Redesigning a nanobody against a TfoX N-terminal domain-containing protein

Target, an alphaproteobacterial TfoX N-terminal domain-containing protein, or possibly one domain of it: MTASRDFTAFVQELFAPLGGVAVRPMFGGAGVYSRGVMFALIDDDTLYLKADAESKKAFEARGCEPFVYDGKGKPVQMSYWKMPPELVDDADEAVKWAQTALSIARAEKAATPPPSRRVTLGAARRHR

Starting nanobody: EVQLVESGGGLVQPGGSLTLSCAASGSNLSRYTMAWYRQAPGKKRELVAGIVSNGWKTYMDSVKGRFTISRDNAKNSVYLQMNSLRAEDTAVYYCTARRLYDRGRRAPKYWGQGTLVTVSS

Predicted structure:
Amino acid sequence: MTASRDFTAFVQELFAPLGGVAVRPMFGGAGVYSRGVMFALIDDDTLYLKADAESKKAFEARGCEPFVYDGKGKPVQMSYWKMPPELVDDADEAVKWAQTALSIARAEKAATPPPSRRVTLGAARRHR
Amino acid sequence: EVQLVESGGGLVQPGGSLTLSCAASGSNLSRYTMAWYRQAPGKKRELVAGIVSNGWKTYMDSVKGRFTISRDNAKNSVYLQMNSLRAEDTAVYYCTARRLYDRGRRAPKYWGQGTLVTVSS
């Protein structure tokens, strides 16, 4: 599992219109972020975009498969789907697909409150 | 303005090999993403292989391990080595060139006229 320097640089350039794009190592590959929100991942120089139950239909229509991670000899499917390879050469369309992925990722982040502000020791802020 | 001329297509038997060439004029392509597309009769045009300006390469799944894209910036050319050809590889093959962006704007994509590859016994 790898994210090469050349592929990482390409991904940053491809998605630059999203703003604040960063690629960070994770799990032998990389996570792709826009302004701190992860919307894609890289594994073996392959780009996977965040999807939900509705958006995955577009990936399925193109014959793309979900990212599957080998968890101790058993496959673990994540909510990331291979970006159609033709989008590598169609930056406007790639950005549209990435915008959908980012929207899904933002919605999931907003629905999951930050952990442990409720920590233990009292004076912790639990309020919005 | 970029002009692209493909060559190297022809008739080949299954299991055979061909090398496609794409010569560019009108601009230095070192900063361009180069790609090969193909279109079979009655089918949508599909990306076969791409090579970005920094040398990173991508292939459609059905050609991985059989096709190799390369570029020669000194000759302003891109190549597609096609090995272990199959009947389903029969198509018109097109070369393309595109900068990803030009000063934050979408750059135009240039297309060649195509070269026919026929894989038949």

The site was mostly helical, combining the target's nonpolar Phe7, Phe10, Leu14 and Val88 with acidic residues such as Asp45, Asp89 and Asp92. The nanobody's CDR2 and CDR3 loops met at target Phe10, while its Tyr37, Thr96 and Lys109 made polar contacts with target Asp89. Numbering runs sequentially along each chain rather than by an antibody scheme. All structures and outcomes here were computed, not measured.

The first round paired Val52Trp in CDR2 with Arg106Lys in CDR3, and predicted affinity fell. Val52 had rested against target Phe10, and Arg106 had formed a salt bridge with target Asp92. The variant could not be placed reliably, and neither replacement could be singled out. The starting nanobody remained the working design, the best so far and the basis for the next round.

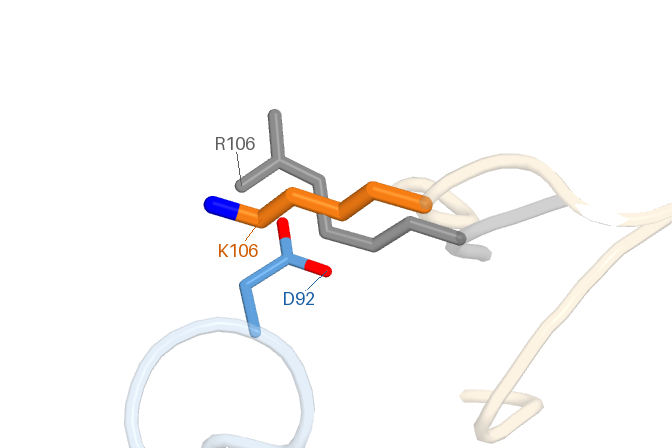
Arg106Lys near target Asp92, with the old side chain in gray, the new one in orange and target residues in blue. These views use one predicted model apiece and draw its polar contacts as dashes; the description keeps to bonds found in a majority of the models.

Round two made the CDR3 replacement Leu100Met. Predicted binding was much stronger, and this became the working design. Methionine kept leucine's contacts with target Phe10, Glu13 and Leu14 but left Ala91. Binder Arg98 gained a hydrogen bond to the backbone of target Asp89 as binder Lys109 lost one, and binder Tyr101 drew away from target Leu14. The flexible, unbranched methionine may have let the loop settle more favorably.

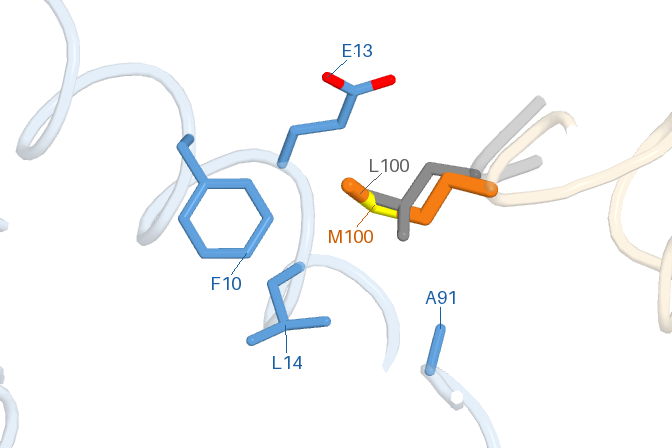
Leu100Met with target Phe10, Glu13, Leu14 and Ala91.

With Trp56Phe in CDR2, round three gave what was expected to be a weaker binder. Tryptophan had lain against target Phe7, Phe10 and Val88 and hydrogen-bonded to target Asp45. Phenylalanine kept only the Phe7 contact, consistent with a smaller ring that lacks a hydrogen-bond donor.

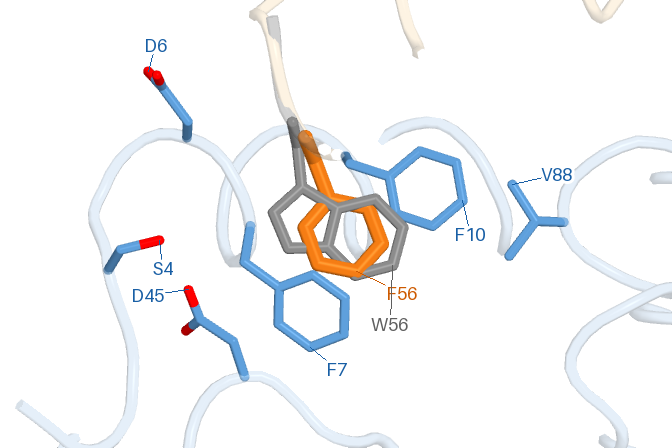
Trp56Phe with target residues including Phe7, Phe10, Asp45 and Val88.

Round four combined Asn54His in CDR2 with Lys109Thr in CDR3, and predicted affinity fell sharply. Histidine traded asparagine's hydrogen bond to the backbone of target Asp6 for contacts with target Ala9 and Glu13. The short, neutral threonine gave up the salt bridge to target Asp89, and binder Trp56 lost its bond to target Asp45. Any of these losses could have mattered.

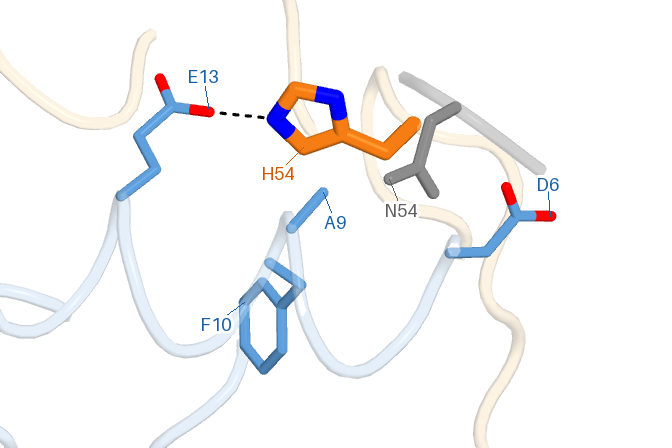
Asn54His with target Asp6, Ala9, Phe10 and Glu13.

In round five, Arg98Tyr in CDR3 made predicted binding much weaker. Arginine had hydrogen-bonded to the backbone of target Asp89, in an acidic stretch that probably suited its positive charge. The modelled complex was too uncertain to show what tyrosine did instead.

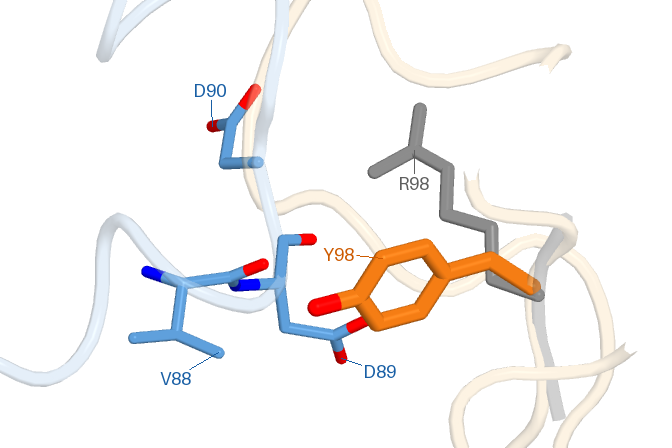
Arg98Tyr laid onto the earlier design's pose, with target Val88, Asp89 and Asp90.

Round six tried Val52Ile, and predicted affinity dropped steeply. No dependable binding arrangement emerged. Isoleucine is only one carbon larger than valine, which suggested that there was little spare room beside target Phe10.

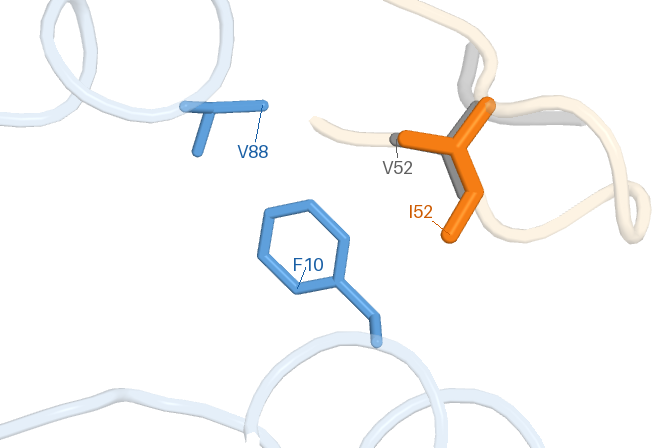
Val52Ile with target Phe10 and Val88.

Arg98Gly, in round seven, was expected to give a much weaker binder, and the variant's position on the target was uncertain. Glycine removed the side chain that had reached toward target Asp89, and it may also have loosened the base of CDR3.

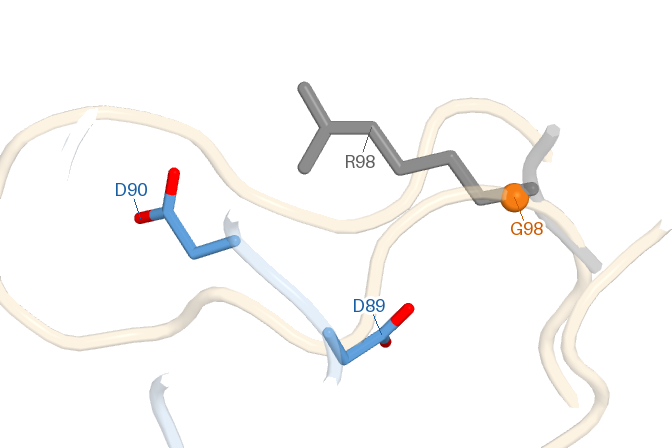
Arg98Gly laid onto the earlier design's pose, with target Asp89 and Asp90.

Round eight introduced Asn54Asp and Trp56Gln together. Predicted binding was far weaker, with no trustworthy model of the contacts. Aspartate may have been repelled by target Asp6, and glutamine lacked the broad ring that had covered target Phe7, Phe10 and Val88, but the two effects could not be separated.

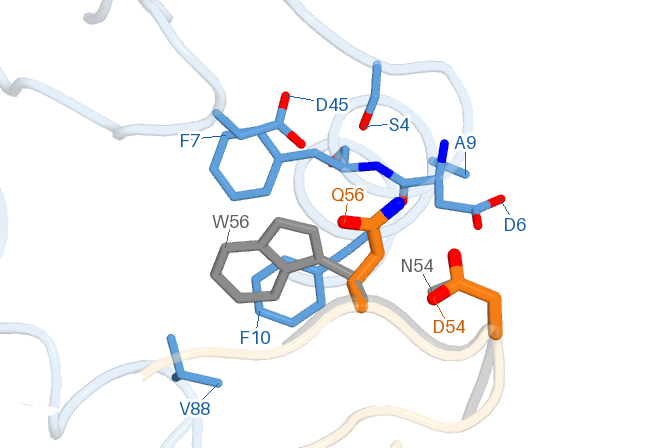
Asn54Asp and Trp56Gln laid onto the earlier design's pose, with target residues including Asp6, Phe7, Phe10, Asp45 and Val88.

Round nine brought Arg99Ile in CDR3. Predicted affinity rose, and the replacement joined Met100 in the working design. Neither side chain touched the target consistently, so direct contacts did not explain the gain. Binder Tyr101 regained its packing against target Leu14, hinting at an effect on loop shape.

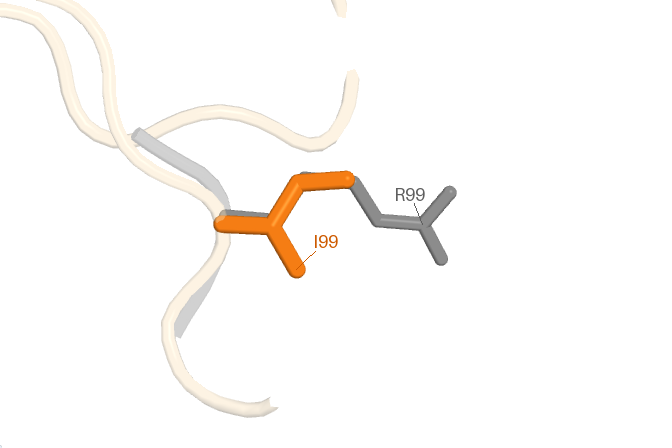
Arg99Ile, with no target residue close enough to be drawn.

After Thr96His in round ten, predicted binding was much weaker. Histidine, at the start of CDR3, still hydrogen-bonded to target Asp89, but binder Arg98 and Lys109 both lost their bonds to that residue, with Arg98 pairing with target Asp92 instead. The bulkier ring seemed to preserve its own contact at its neighbors' expense.

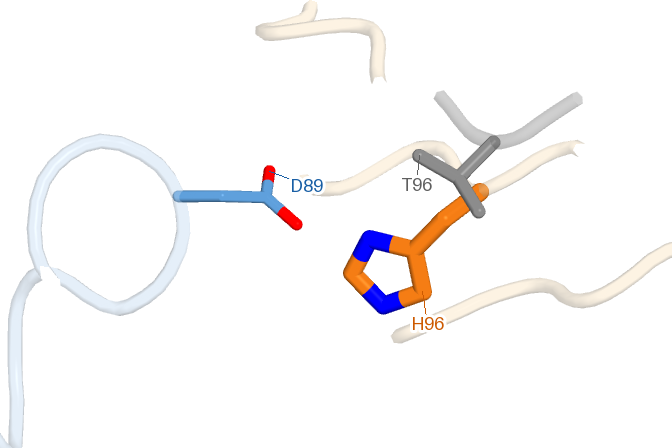
Thr96His with target Asp89.

Round eleven combined Asp102Ser and Lys109His, both in CDR3. The result was expected to be a stronger binder, and both were carried forward. Histidine exchanged lysine's salt bridge with target Asp89 for a hydrogen bond, while position 102 had no lasting contact before or after. Binder Arg106 lost its salt bridge to target Asp92 and approached the similarly charged target Lys96. These changes did not readily explain the gain. Removing a negative charge near an acidic site might have helped, but neither replacement was tested alone.

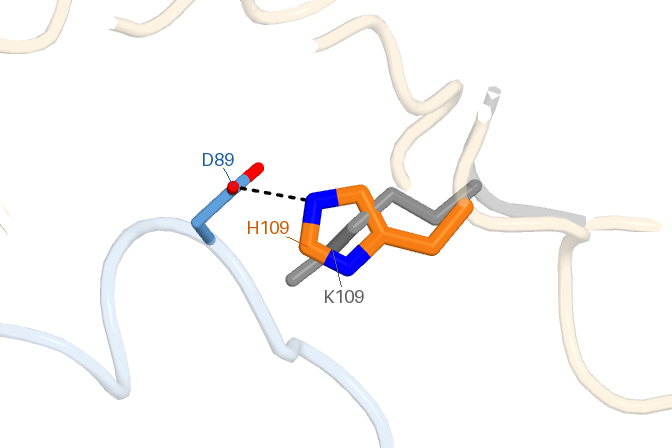
Lys109His with target Asp89.

Round twelve applied Arg98Tyr to this new working design, and predicted affinity fell sharply. By then arginine formed a salt bridge with target Asp90 as well as its bond to the Asp89 backbone. Tyrosine lost both, lying along target Asp89, Asp90 and Ala91 and bonding to the Ala91 backbone. The added packing apparently could not make up for the charged interaction.

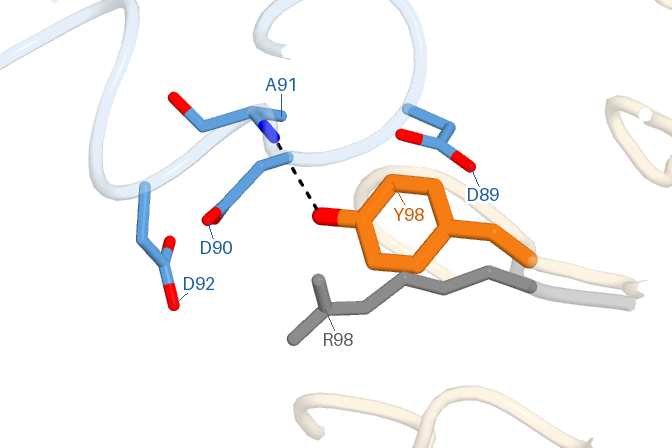
Arg98Tyr with target Asp89, Asp90, Ala91 and Asp92.

In round thirteen, Met100Leu came with Ala107Ser in CDR3, and predicted binding was much weaker. Leucine kept methionine's contacts and again reached target Ala91, while serine lost alanine's glancing contact with target Asp92. Binder Lys64 also came near target Lys82, a possible repulsion. The outcome agreed with the earlier preference for methionine, though serine may have contributed.

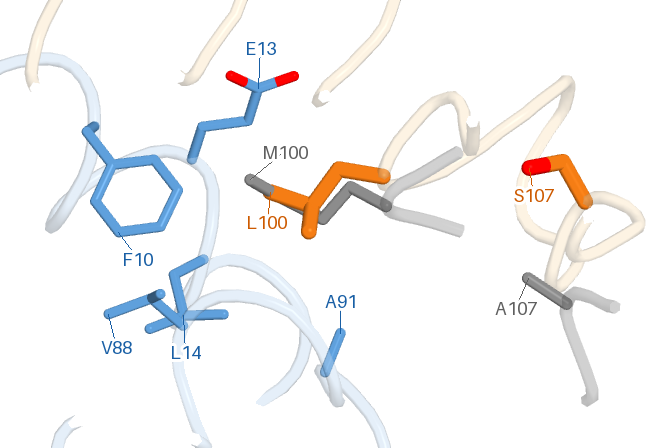
Met100Leu and Ala107Ser with target Phe10, Glu13, Leu14, Val88 and Ala91.

Val52Tyr and Arg106Gln made up round fourteen. Predicted affinity fell a long way, and no reliable pose was found. Tyrosine may have crowded target Phe10, while neutral glutamine could not keep the salt bridge that Arg106 had by then formed with target Asp90.

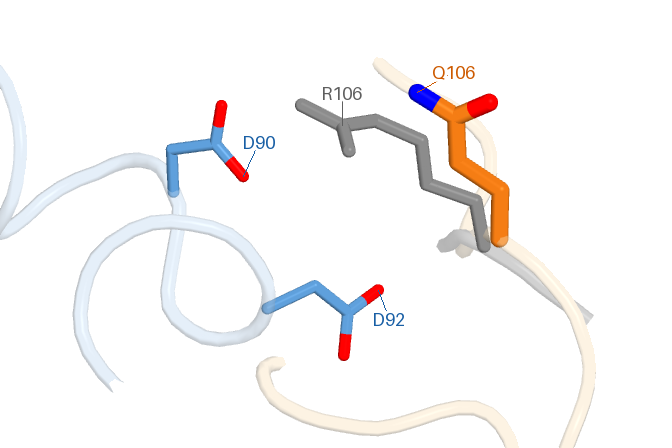
Arg106Gln with target Asp90 and Asp92.

Round fifteen tested Asn54His alone, and predicted binding was weaker. Histidine touched target Asp6, Ala9 and Phe10 and hydrogen-bonded to target Glu13, but lost the bond to the Asp6 backbone. The compact asparagine's backbone bond appeared to be worth more than this wider reach.

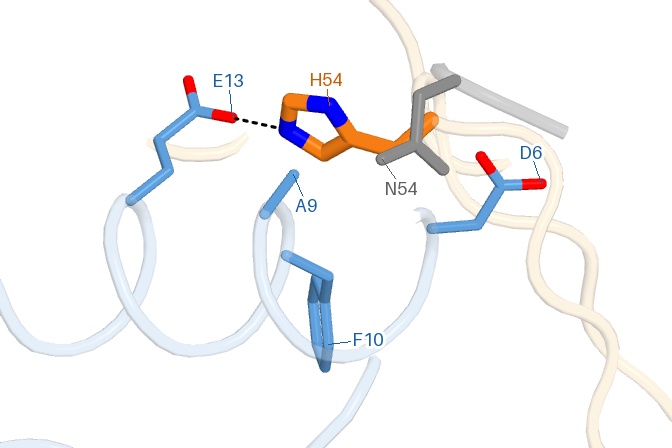
Asn54His with target Asp6, Ala9, Phe10 and Glu13.

Round sixteen paired Val52Thr with Trp56Tyr, giving what was expected to be a far weaker binder. Threonine still met target Phe10 but brought a polar hydroxyl to a nonpolar contact. Tyrosine still covered target Phe7, Phe10 and Val88 but lost the contact with target Asp6 and the bond to target Asp45. Either change could have been costly.

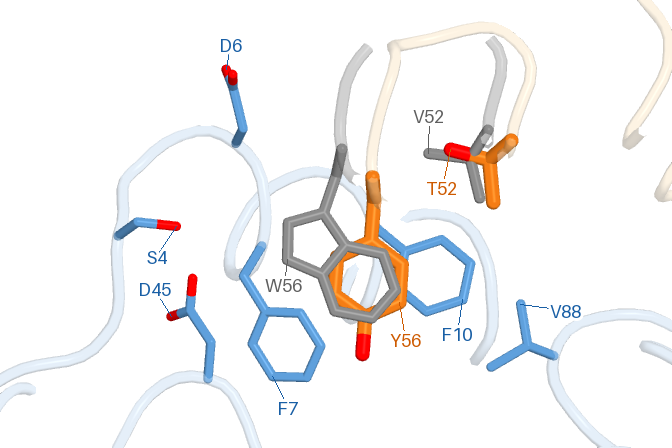
Val52Thr and Trp56Tyr with target residues including Asp6, Phe7, Phe10, Asp45 and Val88.

With Thr96Tyr in round seventeen, predicted affinity fell steeply, and the variant could not be positioned with confidence. Threonine only grazed target Asp89 in the working design, so the likelier problem was the bulk of the new ring, as with histidine earlier.

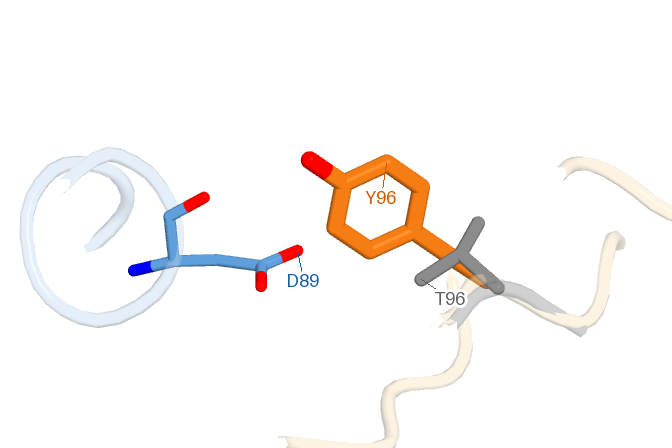
Thr96Tyr laid onto the earlier design's pose, with target Asp89.

The best design overall carried Arg99Ile, Leu100Met, Asp102Ser and Lys109His. Its predicted binding was much stronger than the starting nanobody's, and its interface was modelled with confidence.

Final nanobody: EVQLVESGGGLVQPGGSLTLSCAASGSNLSRYTMAWYRQAPGKKRELVAGIVSNGWKTYMDSVKGRFTISRDNAKNSVYLQMNSLRAEDTAVYYCTARIMYSRGRRAPHYWGQGTLVTVSS

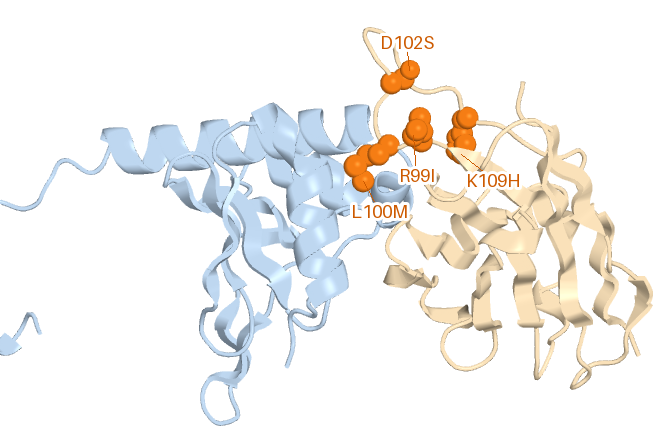
The whole final complex, with the target in pale blue, the nanobody in pale orange and the side chains that differ from the start as orange spheres.

Against the target's nonpolar patch around Phe10, the predictions favored a binder with a small, nonpolar valine at 52, a flexible methionine at 100 and a tryptophan at 56, which supplied both a broad ring and a hydrogen bond to target Asp45. Asparagine was preferred at binder position 54, bonding to the backbone of target Asp6. Binder Tyr101 covered target Leu14 and Pro17, and framework Tyr37 bonded to target Asp89, though neither tyrosine was varied.

Against target Asp89 and Asp90, the predictions favored a positive arginine at binder position 98 and a compact threonine at 96. They also favored isoleucine at 99, away from direct contact, and the pairing of Ser102 with a hydrogen-bonding His109. The binder changes to avoid were added bulk at 52 or 96, a smaller side chain at 56 and loss of the arginine at 98, even when its replacement touched more of the target.